Antibody variants against a bacterial rhodanese-related sulfurtransferase

The target is a bacterial rhodanese-related sulfurtransferase, possibly a single domain of it. The site lies mainly on β-strands, with a few adjoining loop residues, and mixes nonpolar and charged side chains.

Target sequence: MDVLDRIQAWHKAQCERGRDLSLGVKIETLKDAPGWNVHIDLAGTPLSGLTLAPYKEGATDKDWLAYRIREDRFEGVGDPTKLHALLYAFLDLAERTMKEQKRLERK

Starting antibody Fv: VH: QVQLVQSGAEVKKPGSSVKVSCKASGGTFSKYAIHWVRQAPGQGLEWMGGILLAYDVIDYNQRFKGRVTITADESTSTAYMELSSLRSEDTAVYYCARHAVYYGFLDYLAYWGQGTLVTVSS VL: DIVMTQTPLSLSVTPGQPASISCRSSQSLLHYDLFSILHWYLQKPGQSPQLLIYFEDNRASGVPDRFSGSGSGTDFTLKISRVEAEDVGVYYCMQSLKSPLTFGQGTKLEIK

The predicted pose of the binder on its target:
């Protein structure tokens, strides 16, 4: 399933939970450098309360990304080629977290 | 298990060169940046340069005016720092240090070698 | 080069009391408005430096929770809520936002 389809499904699922409409997904271009800024609100989702220590990679000013989870928000930045990678990083984590929660509930 | 094991202490004369080795274990050697940091007796920490083989990145502190050469050998998982035209003020403990993550160069120094004392005296 | 300035350069603390060390950078250490590329190290007597805090306020593995970091883009603080004898050594802040990587001058912490 394409990353675009998966982020759409994520947002639709959160809307179906009756979540505050001011919370959601923001994808913007950076203001002072070429690149992307991704903000995903986690409050009222199965990921509420999750933290992720900052992760940073890349060796050049043309190949970089960074992201974290803090205060009920996924925040990610990356060079112009990293939108897919940022969304994938979030979706992979979200899907694994929800799968693990289901497993623990059955125990 | 991450370990950085450095070569032993050396005594050198002014004008000579020294080459310090740093053998790294844990993970894929070429994908981690290795940095060199020195500390003169009673002084603070000074970055000398670093290498990330997977991206062919090598960078140096220009303060050393081309006297430092950093290399690495993936087959032995060993990084080297060579400092030429030694002066008495180059007497210091030389550390290698490594990042915790793959493919980063400008990151935190998570793991440190034991240090190598280089003494420059006539 | 980004200049890192630590204060104080020396600190004597009674065991069990708090300690606070400041670090100021000559330019913002914020990586694309996300988090600051500022780290703290402790060098105990006769040892290699060891990582305490990375990216401003994240404790490294095995570091006790009495250590905490805080700051803004240029002004950073390391706090020890209750100093213990094992905390003796020299504390360094370091930035790795831009080459060359630069350290503060160090803060020597001693027990009264």
């Amino acid at each position: 399933m394409d990353v675009l389809d998966r982020i759409q499904a994520w947002h639709k699922a959160q809307c179906e939970r009756g979540r505050d409409l001011s919370l959601g997904v923001k994808i913007e271009t950076l203001k002072d450098a070429p690149g992307w800024n991704v903000h995903i609100d986690l409050a009222g989702t199965p990921l509420s309360g999750l933290t992720l220590a900052p992760y940073k990679e890349g060796a050049t000013d043309k190949d970089w990304l960074a992201y974290r989870i803090r205060e009920d928000r996924f925040e990610g930045v990356g060079d112009p080629t990293k939108l897919h990678a940022l969304l994938y990083a979030f979706l992979d984590l979200a899907e694994r977290t929800m799968k693990e929660q289901k497993r623990l509930e059955r125990k | 298990q991450v370990q950085l094991v450095q070569s032993g202490a050396e005594v050198k004369k002014p004008g000579s060169s020294v080459k310090v080795s740093c053998k790294a274990s844990g993970g894929t050697f070429s994908k981690y940046a290795i940095h060199w940091v020195r500390q003169a007796p009673g002084q603070g920490l000074e970055w000398m340069g670093g290498i990330l083989l997977a991206y062919d990145v090598i960078d140096y502190n220009q303060r050393f005016k081309g006297r430092v050469t950093i290399t690495a050998d993936e087959s032995t998982s060993t990084a080297y720092m060579e400092l030429s035209s030694l002066r008495s003020e180059d007497t210091a403990v030389y550390y290698c240090a490594r990042h915790a993550v793959y493919y980063g160069f400008l990151d935190y120094l998570a793991y440190w070698g034991q240090g190598t004392l280089v003494t420059v005296s006539s | 080069d980004i200049v890192m300035t630590q204060t104080p350069l020396s600190l004597s603390v009674t065991p069990g009391q708090p300690a606070s060390i400041s670090c100021r950078s000559s330019q913002s250490l914020l990586h694309y408005d996300l988090f600051s590329i500022l780290h703290w190290y402790l060098q105990k007597p006769g040892q290699s430096p060891q990582l305490l805090i990375y990216f401003e306020d994240n404790r490294a593995s095995g570091v006790p929770d009495r250590f905490s970091g805080s700051g803004s883009g240029t002004d950073f603080t390391l706090k020890i809520s209750r100093v213990e004898a094992e905390d003796v050594g020299v504390y360094y802040c370091m930035q790795s936002l831009k080459s060359p990587l630069t350290f503060g001058q160090g803060t020597k912490l001693e027990i009264k």

Numbering is sequential along each chain, not by an antibody scheme. All structures and binding outcomes are computed, and none is measured. Each variant is compared with the parent sequence, meaning the best design up to that point.

(1) Light-chain D57W replaces a CDR-L2 aspartate that forms a salt bridge with target Arg70. Due to this swap, the predicted interaction is undermined. Tryptophan rests against target Pro54 and Arg70, but this packing probably does not repay the lost charge pair. The swap is dropped.

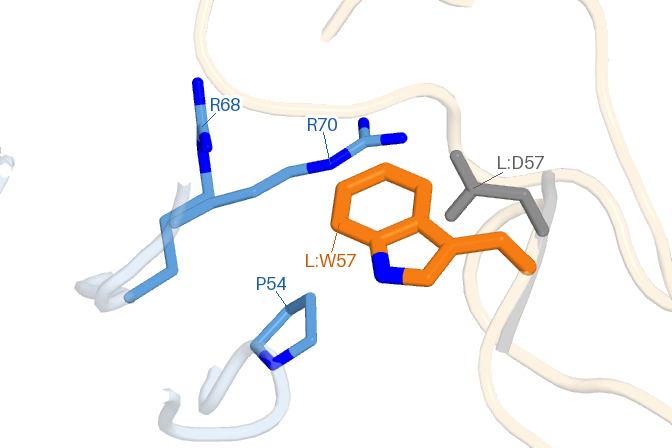
Light-chain D57W, with the old side chain in gray, the new one in orange, and target Pro54, Arg68 and Arg70 in blue. Dashes in these pictures mark polar contacts in a single prediction; only those that persist from model to model count as bonds in the text.

(2) Heavy-chain Y103T changes a CDR-H3 tyrosine that shares a backbone hydrogen bond with target Gly58. The binder bearing it is predicted to engage the target less tightly than the parent sequence, which is retained. Threonine touches target Lys56 and the Gly58 bond disappears, suggesting that the short, branched residue shifts the loop.

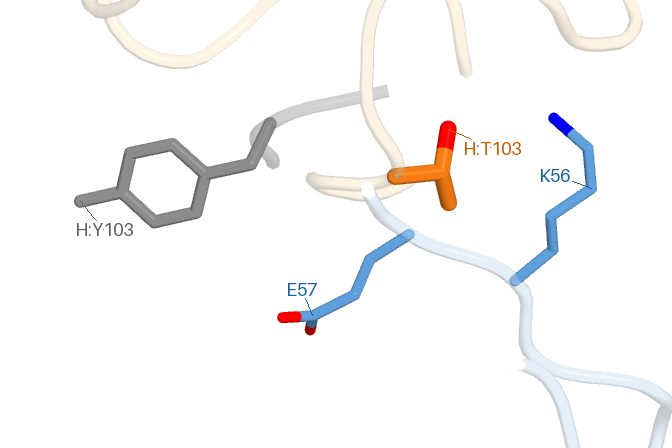
Heavy-chain Y103T near target Lys56 and Glu57, with the old binder laid onto the new pose.

(3) Light-chain L34D/F55M alters two loops. Leu34 in CDR-L1 covers target Ala66, Glu75 and Val77 and has a backbone hydrogen bond to Arg68, while Phe55 in CDR-L2 meets target Pro54 and Lys56. Predicted binding after these swaps is far weaker, and both are discarded. The variant cannot be placed reliably on the target. A carboxylate may be poorly suited to a partly nonpolar surface beside target Glu75, but the two effects cannot be separated.

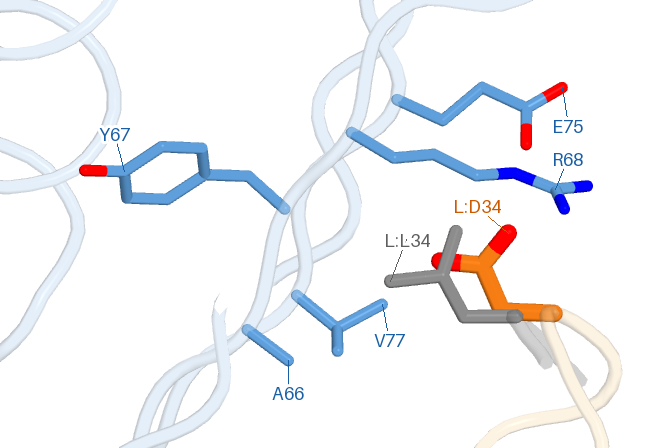
Light-chain L34D near target Ala66, Arg68, Glu75 and Val77, with the variant laid onto the earlier design's pose.

(4) Heavy-chain L106Y replaces a CDR-H3 leucine whose backbone hydrogen-bonds to target Lys56. This variant roughly matches the parent sequence in modelled binding and is not adopted. Tyrosine keeps the same bond, which plausibly depends little on the side chain.

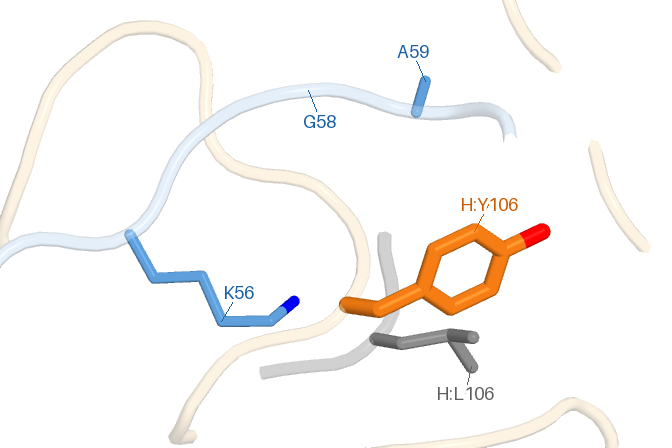
Heavy-chain L106Y with target Lys56, Gly58 and Ala59.

(5) Light-chain F35Y adds a hydroxyl to a CDR-L1 ring lying against target Pro54, Lys56 and Ala66. With it applied, binding is expected to be greatly reduced, so phenylalanine stays. Tyrosine keeps target Pro54, reaches Arg68 and hydrogen-bonds to the target Tyr55 backbone, but leaves Lys56 and Ala66. Accommodating the hydroxyl apparently pulls the ring from a more favorable seat.

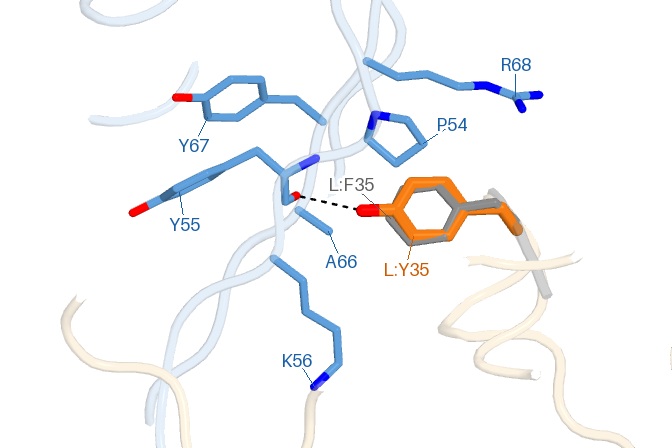
Light-chain F35Y with target Pro54, Tyr55, Lys56, Ala66 and Arg68.

(6) Light-chain H31D replaces a CDR-L1 histidine that touches target Lys56. Due to this swap, the computed interaction is severely undermined, and the parent sequence stands. No dependable binding geometry emerges, so contacts cannot explain the loss. One possibility is that this position needs packing that a small, charged residue cannot supply.

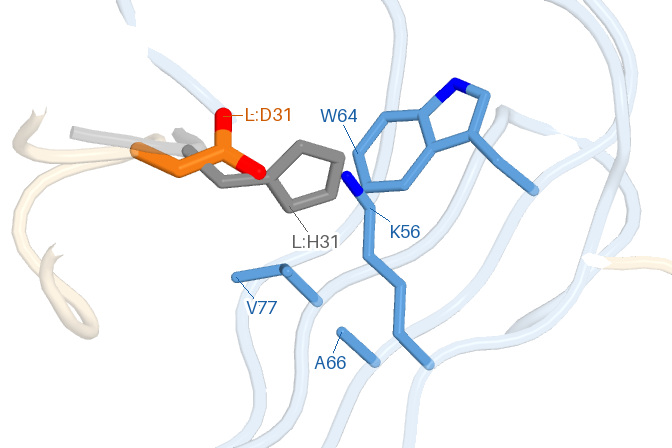
Light-chain H31D with target Lys56, Trp64, Ala66 and Val77.

(7) Light-chain H31F exchanges the same histidine, beside target Lys56, for phenylalanine. The binder bearing it is predicted to engage the target more tightly and becomes the parent sequence. The ring contacts target Trp64, Ala66 and Val77 as well as Lys56. It likely fills a hydrophobic patch, which would also explain the aspartate result.

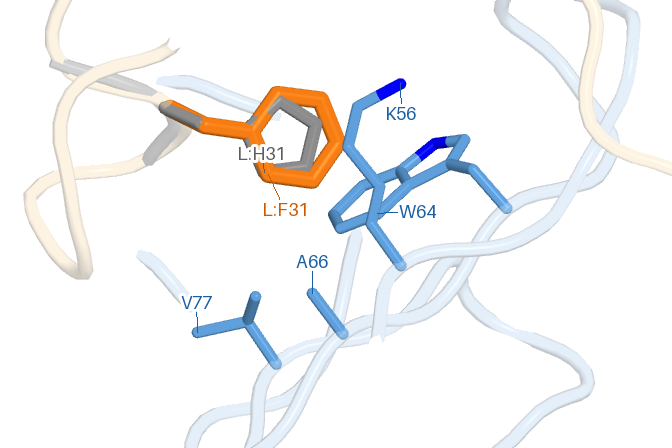
Light-chain H31F with target Lys56, Trp64, Ala66 and Val77.

(8) Heavy-chain Y103K puts lysine in place of the tyrosine whose backbone pairs with target Gly58. Modelled binding after this swap is stronger, and it is carried forward. Unlike threonine, lysine preserves that bond, and it adds a salt bridge to target Asp63, which loses its hydrogen bond with heavy-chain Tyr55. Heavy-chain Leu52 and Val57 now reach target Ala59, and heavy-chain Phe105 trades its Ala59 contact for a backbone bond to Gly58. The gain may reflect both charge pairing and better seated loops.

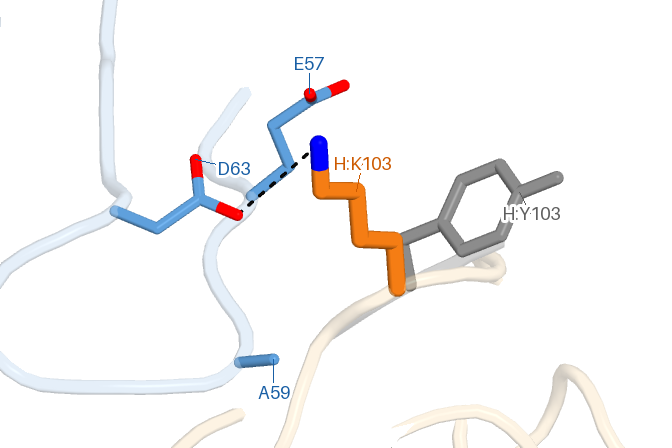
Heavy-chain Y103K with target Glu57, Ala59 and Asp63.

(9) Heavy-chain H99G removes a CDR-H3 side chain that has no consistent contact with the target. This variant underperforms the parent sequence in predicted binding and is set aside. Heavy-chain Lys103 and Phe105 lose their backbone bonds to target Gly58, while heavy-chain Tyr102 gains one. Histidine may support the loop's shape, with flexible glycine letting it slip.

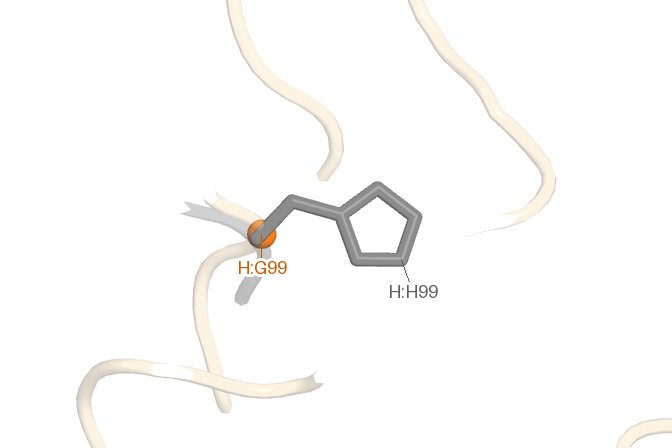
Heavy-chain H99G, with no target residue close enough to be drawn.

(10) Heavy-chain F105L changes a CDR-H3 residue bonded through its backbone to target Gly58. With it applied, binding is expected to be reduced, and phenylalanine is kept. Leucine makes no lasting contact, and the heavy chain loses its salt bridge to target Asp63 and some packing on Ala59. The ring probably helps position the surrounding loops.

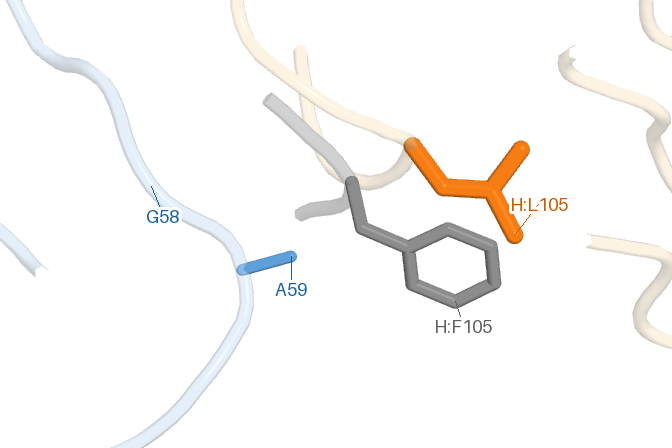
Heavy-chain F105L with target Gly58 and Ala59.

(11) Heavy-chain Y102H/light-chain N58Y replaces a CDR-H3 tyrosine that only grazes target Glu57 and a CDR-L2 asparagine resting on target Pro54. The predicted interaction is essentially undisturbed, and neither swap is kept. Histidine remains marginal, while the new tyrosine meets target Ala53, Pro54 and Arg70 and hydrogen-bonds to Arg70. Either these contacts add little or the two swaps offset each other.

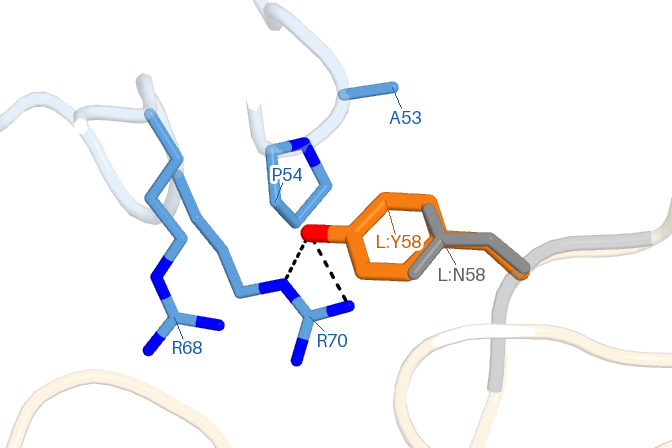
Light-chain N58Y with target Ala53, Pro54, Arg68 and Arg70.

(12) Light-chain F31E replaces the ring that sits against target Lys56, Trp64 and Ala66. The binder bearing it is predicted to engage the target far less tightly than the parent sequence and is rejected. Glutamate forms a salt bridge with Lys56 but gives up the packing. As with aspartate, charge seems a poor substitute for nonpolar surface here.

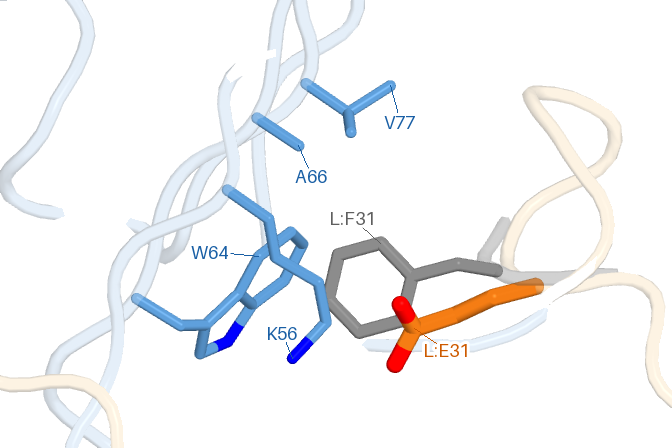
Light-chain F31E with target Lys56, Trp64, Ala66 and Val77.

(13) Heavy-chain K103G removes the lysine that pairs with target Asp63 and bonds through its backbone to Gly58. Computed binding after this swap is weaker, so lysine remains. Glycine retains the backbone bond, but the salt bridge is lost and heavy-chain Val57 leaves target Ala59. The side chain thus appears to contribute, through its charge or by restraining the loop.

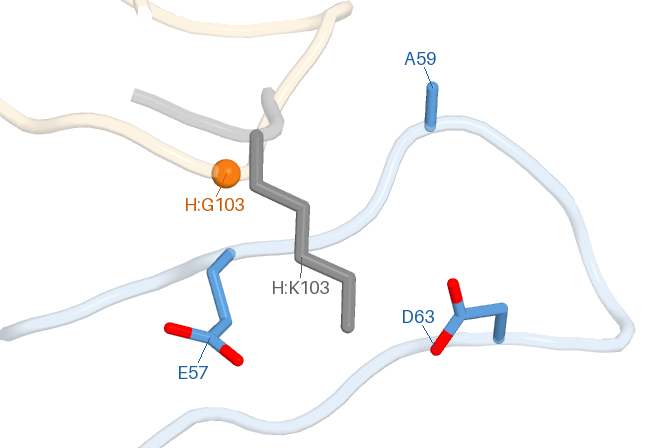
Heavy-chain K103G with target Glu57, Ala59 and Asp63.

(14) Heavy-chain L52W enlarges a CDR-H2 residue in contact with target Ala59. This variant underperforms the parent sequence in modelled binding and is dropped. Tryptophan finds no stable partner on the target, and heavy-chain Val57, Lys103 and Phe105 lose their links to target Ala59, Asp63 and Gly58, respectively. The indole is probably too bulky for this space.

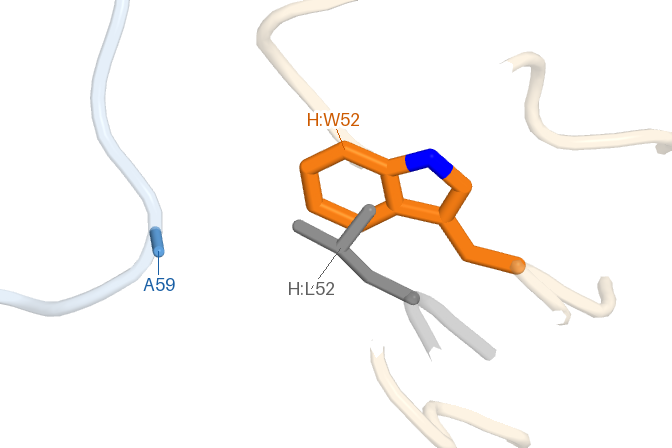
Heavy-chain L52W with target Ala59.

(15) Heavy-chain D107N/light-chain I37D changes a CDR-H3 aspartate that brushes target Lys56 and a CDR-L1 isoleucine packed against it. With both applied, binding is expected to be enhanced, and the pair is carried forward. Heavy-chain Asn107 hydrogen-bonds to the Lys56 backbone, while light-chain Asp37 keeps the packing and adds a salt bridge. Heavy-chain Lys103 loses its bridge to target Asp63. Moving the negative charge may give Lys56 a better placed partner, although neither swap is tested alone.

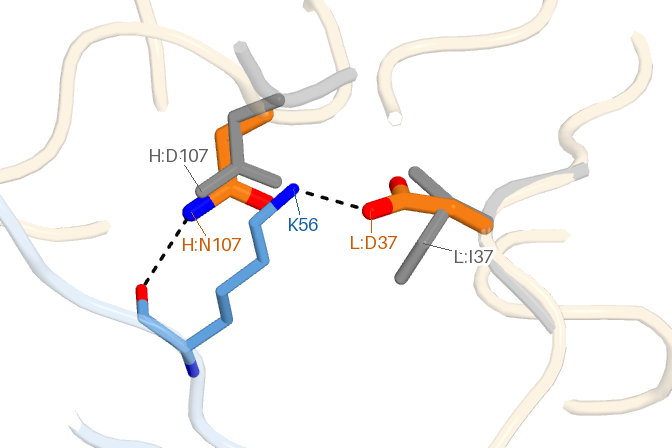
Heavy-chain D107N/light-chain I37D with target Lys56.

The best design combines heavy-chain Y103K/D107N with light-chain H31F/I37D. It is predicted to bind far better than the starting antibody, and its interface is modelled with confidence.

Final sequence: VH: QVQLVQSGAEVKKPGSSVKVSCKASGGTFSKYAIHWVRQAPGQGLEWMGGILLAYDVIDYNQRFKGRVTITADESTSTAYMELSSLRSEDTAVYYCARHAVYKGFLNYLAYWGQGTLVTVSS VL: DIVMTQTPLSLSVTPGQPASISCRSSQSLLFYDLFSDLHWYLQKPGQSPQLLIYFEDNRASGVPDRFSGSGSGTDFTLKISRVEAEDVGVYYCMQSLKSPLTFGQGTKLEIK

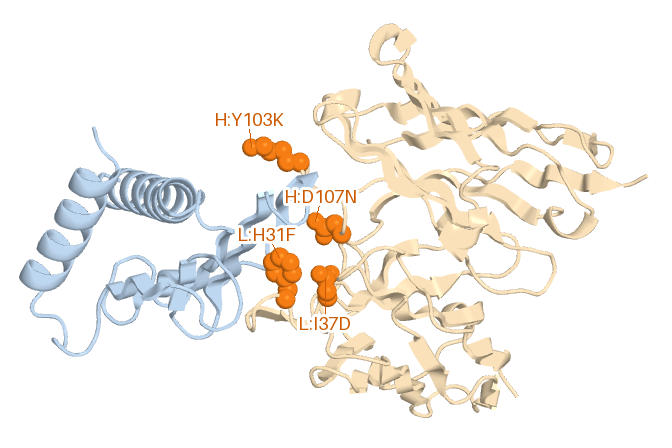
The whole final complex, with the target in pale blue, the binder in pale orange and side chains that differ from the start as orange spheres.

The predictions favor a binder that surrounds target Lys56 and covers the nonpolar surface beside it. In the light chain, this means phenylalanines at 31 and 35, with Leu34 and Phe55 supported only as a pair. They favor acidic residues at particular places: light-chain Asp57 opposite target Arg70, and light-chain Asp37, together with neutral heavy-chain Asn107, at Lys56.

In the heavy chain, they favor backbone hydrogen bonds from CDR-H3 to target Lys56 and Gly58. Lysine is the best residue tried at 103, although its salt bridge does not persist. His99, Phe105 and a moderately sized Leu52 appear to hold the loops in place, while position 106 accepts leucine or tyrosine.

The predictions disfavor acids at light-chain 31, a hydroxyl on the light-chain 35 ring, tryptophan at light-chain 57 or heavy-chain 52, and smaller residues at heavy-chain 99, 103 and 105. At this site, a new hydrogen bond or salt bridge is unlikely to help if it displaces well-seated aromatic packing.